Substitutions in an antibody Fv against a WGR domain-containing protein

The target is a WGR domain-containing protein from Gammaproteobacteria.

Target sequence: MLTWRWENKYRWYEAELCFDLFGDLLLIQRWGGLGNNLMDKKQSLLLIFLSGVAMLFKIDQERKRRKPPYFRV

Starting Fv, numbered sequentially along each chain: VH: EVQLVQSGAEVKKPGASVKVSCKASGYTFTKYSVHWVRQAPGQGLEWIGGIDLKYNRQKYRQKFQGRVTMTADTSTSTVYMELSSLRSEDTAVYYCARLGYTYTFDNISTWLDVWGQGTLVTVSS VL: DVQVTQSPSSLSASVGDRVTITCRSSQSLKNSFGKDMLSWYLHKPGKAPQLLIYEGSTRASGVPDRFSGSGSGTDFTLTISSLQPEDFATYYCMQNNETPYTFGQGTKVEIK

Co-folded model of the target and the binder:
């Protein structure tokens, strides 16, 4: 199970690669503002573990391109 | 001891709905999916679907899609299966079963490890 | 859908006999970790099904040593080395490598 977290001054973003209770591979993405308890999420079903790792690297590049940019913590 | 205890037998008319309960005990309820399997008279076992309580996902066999709903109440550790638009061919014993698993670096696998006692649902005109 | 086919559909045997039941899948049951997603169940009328074997060959806790599973991929076998009076039942294999989960049609083991 892999969990990556990014933050900027105002917000956080998390991506988790895990197996669910059916044994299916999921990518779970969560995000919210720093300093409150509100968050949103989405879940994606994946077929291949390596595709999940590739998506984590893609998300990392997307977070770093935001304004203000996120940095992995 | 891990147990699944189901609600009692039901008699229904065609077109009605039935909601069968499955109360879990002896384990952390939200750490295992629960599945439903039925056996019509003189027939084999047929998987209906399952519910993942941790990630809030349901899976249904296509023939039941649109007629079956699986829900849970975590405060009572109970899973429910509701089957609507009942037909005579839905007469069966309905079982709930927990999906056991192994999650290691080199083994991700699952199987139905603990079963409820079964609930007879009879649909007659 | 993945089909699993059992053979035979029924058999008659005596206490002490060696019984062999086969399960054949329409496609490989190996998951992405190389594990066989095939399990065997015993079912008696009026009782819940009981897990015997999972991952093709792993005996479930509390299941007697006379039950063994073998095979891999598409072809699987359940063997009862010395049939006991309590073993007269219907046996099912199940695949859950993909949904829908599917059972074999069952093998009824009857007293001769």
């Amino acid at each position: 199970m892999l969990t990556w977290r990014w933050e900027n001054k105002y917000r956080w973003y998390e991506a988790e690669l895990c197996f669910d209770l059916f044994g299916d591979l999921l990518l779970i993405q969560r995000w919210g503002g720093l300093g409150n308890n509100l968050m949103d999420k989405k879940q994606s079903l994946l077929l291949i573990f390596l595709s999940g790792v590739a998506m984590l690297f893609k998300i990392d590049q997307e977070r770093k391109r935001r304004k203000p940019p996120y940095f992995r913590v | 001891e891990v147990q699944l205890v189901q609600s009692g037998a039901e008699v229904k008319k065609p077109g009605a709905s039935v909601k069968v309960s499955c109360k879990a005990s002896g384990y952390t309820f939200t750490k295992y999916s629960v599945h439903w399997v039925r056996q019509a008279p003189g027939q084999g076992l047929e998987w209906i679907g399952g519910i993942d309580l941790k990630y809030n996902r349901q899976k249904y066999r296509q023939k039941f899609q649109g007629r079956v709903t699986m829900t849970a109440d975590t405060s009572t550790s109970t899973v429910y299966m509701e089957l609507s638009s009942l037909r005579s061919e839905d007469t069966a014993v309905y079982y709930c079963a927990r999906l056991g698993y192994t999650y290691t670096f080199d083994n991700i696998s699952t199987w139905l490890d603990v079963w409820g006692q079964g609930t007879l649902v009879t649909v007659s005109s | 859908d993945v089909q699993v086919t059992q053979s035979p559909s029924s058999l008659s045997a005596s206490v002490g006999d060696r019984v062999t039941i086969t399960c054949r899948s329409s496609q490989s049951l190996k998951n992405s970790f190389g594990k066989d997603m095939l399990s065997w169940y015993l079912h008696k009328p009026g009782k819940a099904p009981q897990l015997l074997i999972y991952e093709g060959s792993t005996r479930a806790s509390g299941v007697p040593d006379r039950f063994s599973g073998s095979g891999s991929g598409t072809d699987f076998t359940l063997t009862i080395s010395s049939l006991q009076p309590e073993d007269f039942a219907t046996y099912y294999c199940m695949q859950n490598n993909e949904t829908p989960y599917t059972f074999g049609q069952g093998t009824k083991v009857e007293i001769k």

All structures and effects on binding described here are computed predictions, not measurements.

What happens when the heavy chain (H:) takes H:D52->H and H:Y55->F?

Result: The pair is expected to reduce affinity, so the start remains the working design. H:D52 hydrogen-bonds to the backbone of target L21, and H:Y55 lies against target C18, D20, L26 and I28 (target residues carry no prefix). With both replaced, the antibody cannot be placed reliably.

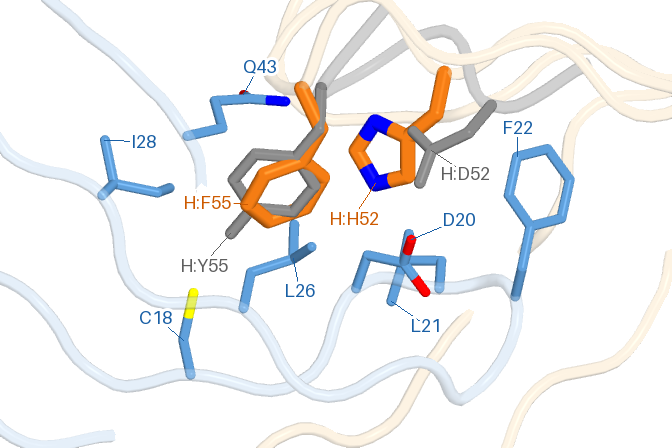
H:D52->H and H:Y55->F near D20, L21 and L26, with old side chains gray, new ones orange and target residues blue. These views use one predicted model apiece and draw its polar contacts as dashes; only those that persist from model to model count as bonds in the text.

What does H:T30->L do?

Result: Predicted affinity is essentially unchanged. Threonine and leucine both only graze L21, and the substitution is not kept.

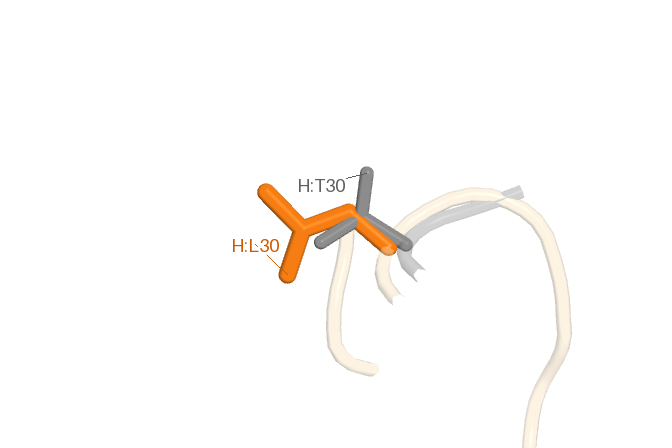
H:T30->L, with no target residue near enough to be drawn.

How does a variant with H:Y32->W and H:Y55->M fare?

Result: It is about level by the score and is not adopted. Methionine keeps L26, I28 and the backbone hydrogen bond to Q43 but gives up C18 and D20, while tryptophan stays peripheral. H:S33 loses its contacts as H:L99 and H:Y101 reach L21, so gains may offset losses.

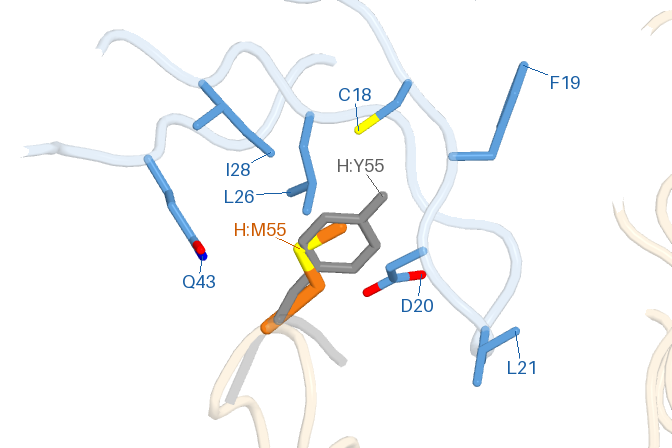
H:Y55->M among target C18, D20, L26, I28 and Q43.

What about H:K31->L with H:Y103->F?

Result: Little change in affinity is expected, and the working design stays. Without its hydroxyl, H:103 trades hydrogen bonds to the D20 and G23 backbone for packing against the same residues. H:31 only brushes L21 either way.

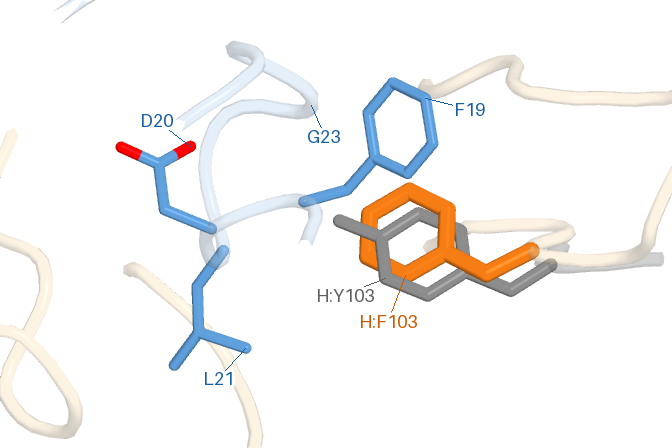
H:Y103->F beside target F19, D20 and G23.

What follows from H:I108->F, in CDR-H3?

Result: This substitution is expected to enhance affinity, and it enters the working design. Isoleucine rested on F19, whereas phenylalanine reaches L21 and G23. A broad ring plausibly suits the backbone left accessible at a glycine. H:Y55 also gains L21, although H:S33 loses its hydrogen bond there.

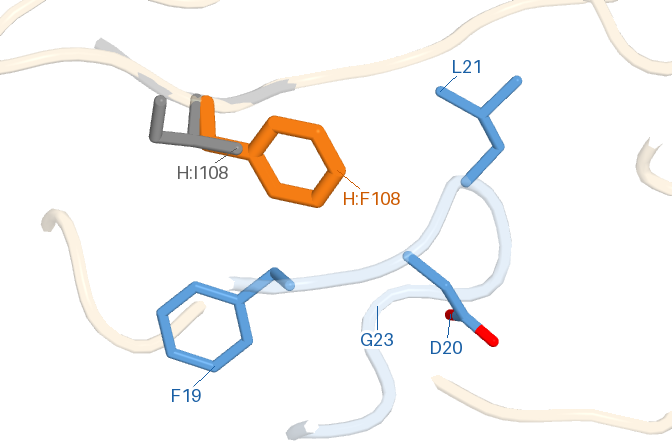
H:I108->F near target F19, L21 and G23, with the old binder laid onto the new pose.

Does H:D52->E make a difference?

Result: Hardly any by the score, so aspartate stays. Glutamate still contacts L21 and F22 and still puts a negative charge near D20. The hydrogen bond to the L21 backbone disappears, suggesting that it is dispensable.

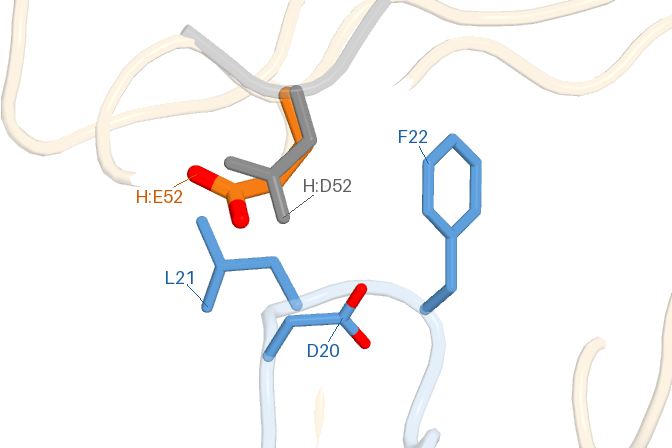
H:D52->E beside target D20, L21 and F22.

How do H:D52->G and H:Y55->I perform together?

Result: The variant is far inferior by the score. Glycine removes the side chain that met L21 and F22, and isoleucine replaces a widely contacting ring. No trustworthy pose emerges to show which loss matters more.

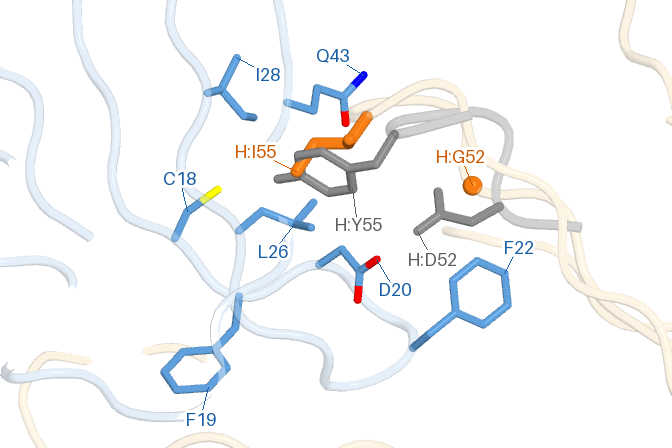
H:D52->G and H:Y55->I near target D20, F22, L26 and I28.

What if H:Y55->F is paired with L:F33->Y in the light chain (L:)?

Result: Reduced affinity is expected. One hydroxyl leaves CDR-H2 and another joins a ring that rested on F19. The modelled complex is too uncertain to explain why such small changes cost anything.

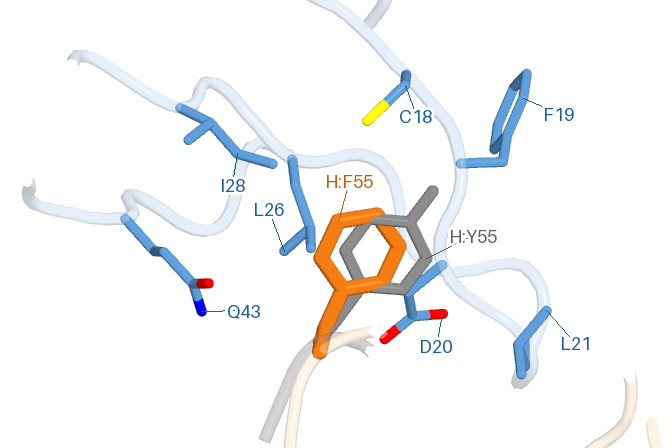
H:Y55->F among target C18, D20, L21, L26 and I28.

What is the effect of H:Y32->L alone?

Result: It is inferior by the score. Both residues merely skim L21, but H:K54 and H:Y55 now lose contact with that leucine. Since tryptophan is tolerated in an earlier pair, an aromatic ring here may help position the neighbouring loop.

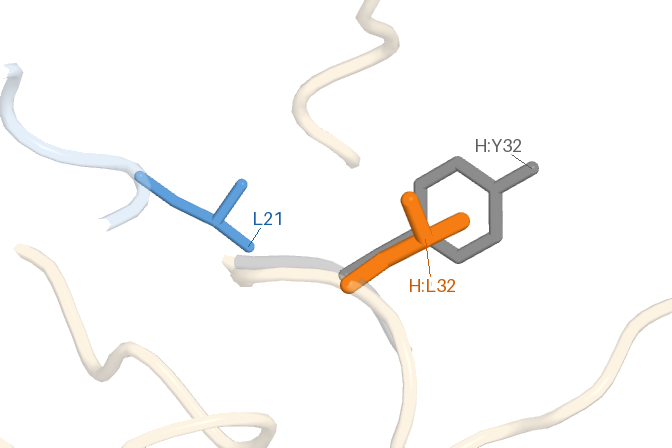
H:Y32->L beside target L21.

What comes of H:F105->E with L:S32->F?

Result: Superior by the score, this variant becomes the working design. The CDR-L1 serine made no lasting contact, whereas phenylalanine settles against F19 and the helix residue F49. That aromatic cluster is a likely reason, as H:105 has no consistent target contact in either form, but neither substitution is tested alone.

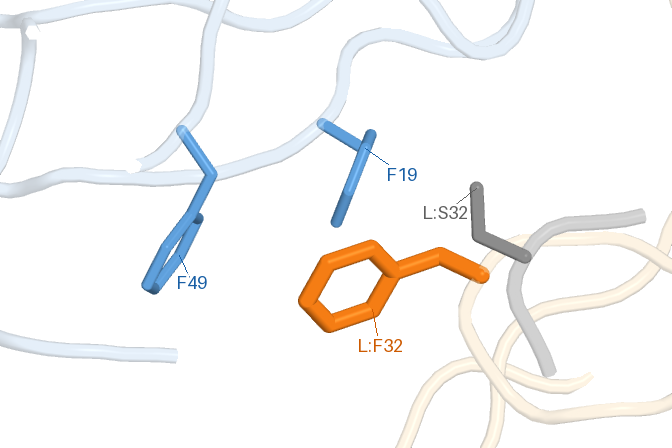
L:S32->F with target F19 and F49.

How does the design respond to H:Y101->A and L:F33->T?

Result: They are expected to reduce affinity and are dropped. H:Y101 covered L21, and L:F33 covered M1 and F19. Neither smaller replacement holds a contact, probably leaving this hydrophobic surface more exposed.

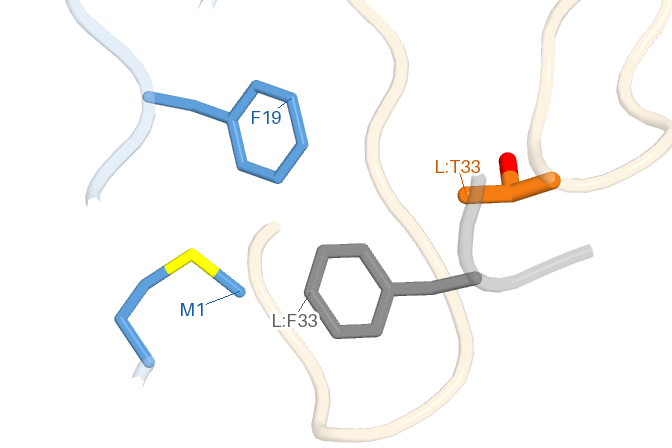
L:F33->T with target M1 and F19.

What happens with H:L99->M and H:F108->Q?

Result: The variant roughly ties with the working design, which stays. Methionine loosens contact with L21, and glutamine gives up the ring's packing on F19, L21 and G23. A new hydrogen bond from L:Y101 to the F22 backbone may compensate, though the contacts do not fully explain the tie.

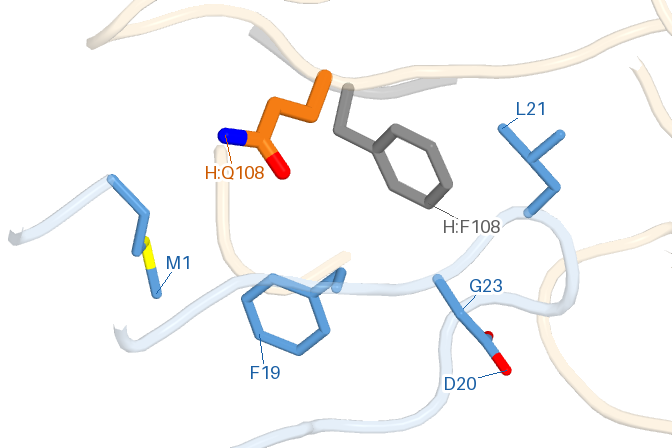
H:F108->Q near target M1, F19, L21 and G23.

And with H:Y101->T and H:F108->Y?

Result: A large reduction in affinity is predicted. H:Y108 adds a hydrogen bond to the D20 backbone, but both substituted positions lose L21, as do H:Y55 and H:L99. Uncovering that leucine seems to outweigh the polar gain.

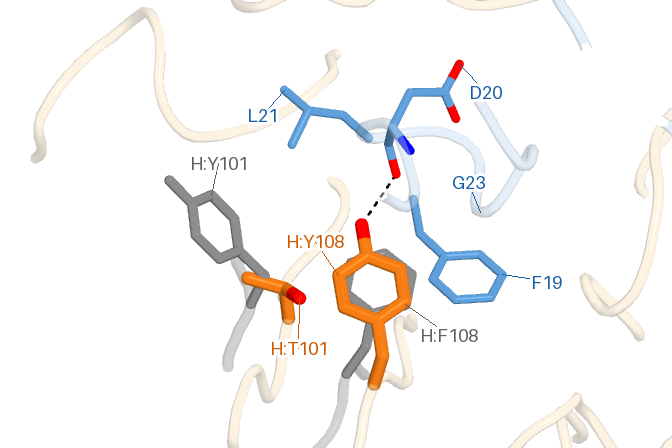
H:Y101->T and H:F108->Y around target F19, D20, L21 and G23.

Where do H:G50->F and H:Y103->K lead?

Result: This variant is markedly inferior by the score, and its placement is uncertain. A ring replacing glycine near F22 may crowd the interface, while lysine puts a charge where tyrosine met the nonpolar M1 and F19. Either could be responsible.

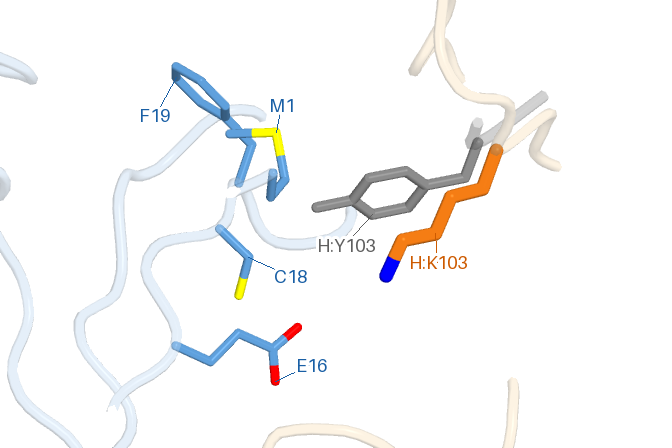
H:Y103->K near target M1, E16, C18 and F19.

What do H:Y55->N and H:K59->L bring?

Result: Together they are expected to reduce affinity. Asparagine retains D20, L26 and the backbone bond to Q43 but no longer reaches C18, L21 or I28. Leucine still meets F22 but cannot form lysine's salt bridge to D24. Both losses may contribute.

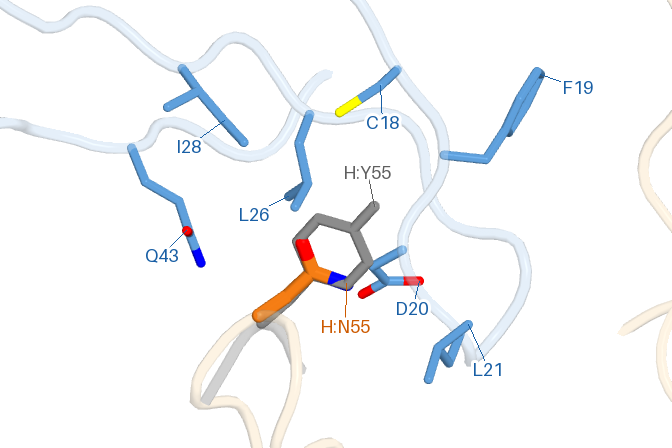
H:Y55->N among target C18, D20, L21, L26 and I28.

How about H:K31->V and H:S33->L, both in CDR-H1?

Result: By the score, the pair is far inferior. Valine stays marginal, while H:L33 touches F22 as well as L21. Meanwhile H:D52 and H:K54 lose their hold on L21, which suggests that the bulkier leucine displaces its neighbours.

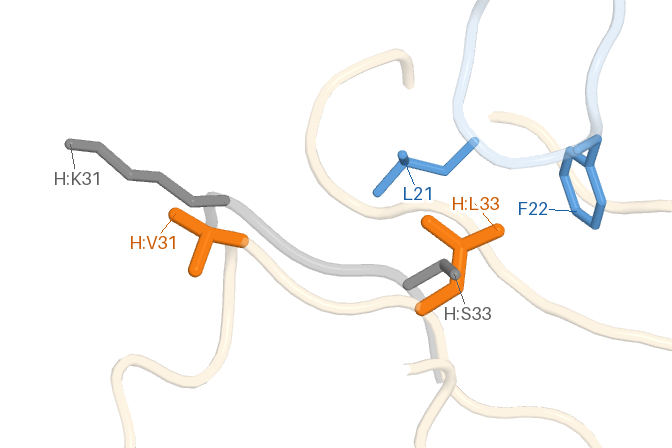
H:K31->V and H:S33->L beside target L21 and F22.

What is the outcome of H:N56->D with H:Q58->I, both in CDR-H2?

Result: Enhanced affinity is expected, and both join the working design. Asparagine had no stable contact, whereas aspartate comes just within reach of K41 and may attract its positive charge. H:58 only grazes F22 before and after. Such slight contacts leave the cause uncertain.

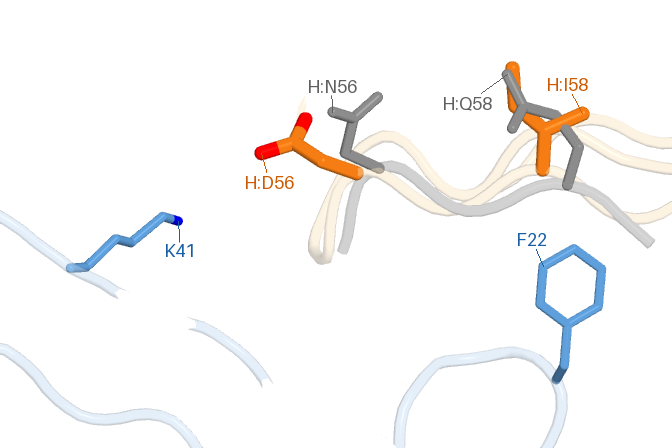
H:N56->D and H:Q58->I with target F22 and K41.

What does H:G50->Y do alongside L:Y101->M?

Result: The pair is expected to reduce affinity sharply and is not kept. Both original residues lie at the edge of F22, and the variant gives no dependable pose. Crowding by a ring at H:50 would fit both variants tried there, though each carries another substitution.

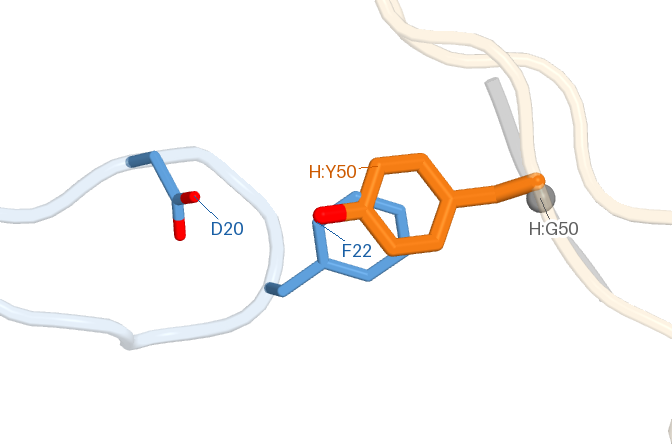
H:G50->Y near target D20 and F22, with the variant laid onto the earlier design's pose.

The best design overall carries H:N56->D, H:Q58->I, H:F105->E, H:I108->F and L:S32->F. It is far superior to the start by the score, and its interface is predicted with moderate confidence.

Final sequence: VH: EVQLVQSGAEVKKPGASVKVSCKASGYTFTKYSVHWVRQAPGQGLEWIGGIDLKYDRIKYRQKFQGRVTMTADTSTSTVYMELSSLRSEDTAVYYCARLGYTYTEDNFSTWLDVWGQGTLVTVSS VL: DVQVTQSPSSLSASVGDRVTITCRSSQSLKNFFGKDMLSWYLHKPGKAPQLLIYEGSTRASGVPDRFSGSGSGTDFTLTISSLQPEDFATYYCMQNNETPYTFGQGTKVEIK

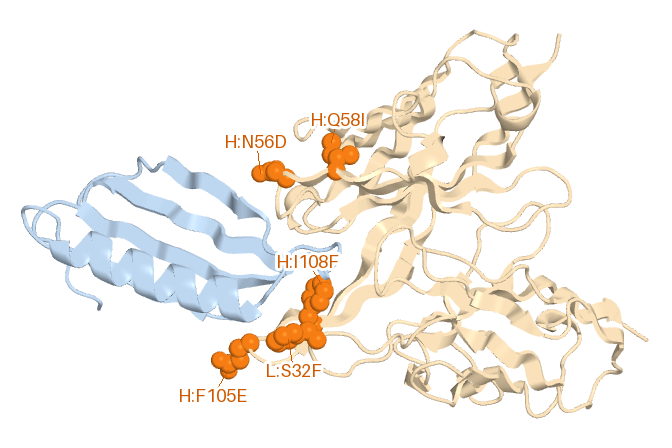
The whole final complex, with the target pale blue, the binder pale orange and side chains that differ from the start as orange spheres.

What does this target want from a binder?

The predictions favor hydrophobic cover over F19, L21 and F22. Aromatic rings at L:32, L:33 and H:103 surround F19, with L:F32 extending to F49. H:L99, H:Y101 and H:F108 cover L21, and H:H35 meets F22. Phenylalanine at H:108 is the only gain shown in isolation, although glutamine is tolerated there alongside H:M99.

In CDR-H2 they favor tyrosine at H:55, or possibly methionine, against L26 and I28, and the positive H:R57 and H:K59 facing the acidic patch of D20 and D24. Either acidic residue serves at H:52 despite the nearby D20, and H:D56 with H:I58 is preferred as a pair. In CDR-H1, H:32 does best as an aromatic.

The predictions disfavor variants that put bulk at H:33 or H:50, shrink the rings at H:101 and L:33, remove the charge at H:52 or H:59, or place phenylalanine, isoleucine or asparagine at H:55. These warnings all come from paired substitutions, so individual blame is uncertain. Among the inferior variants that can be placed on the target, the recurring feature is lost contact with L21.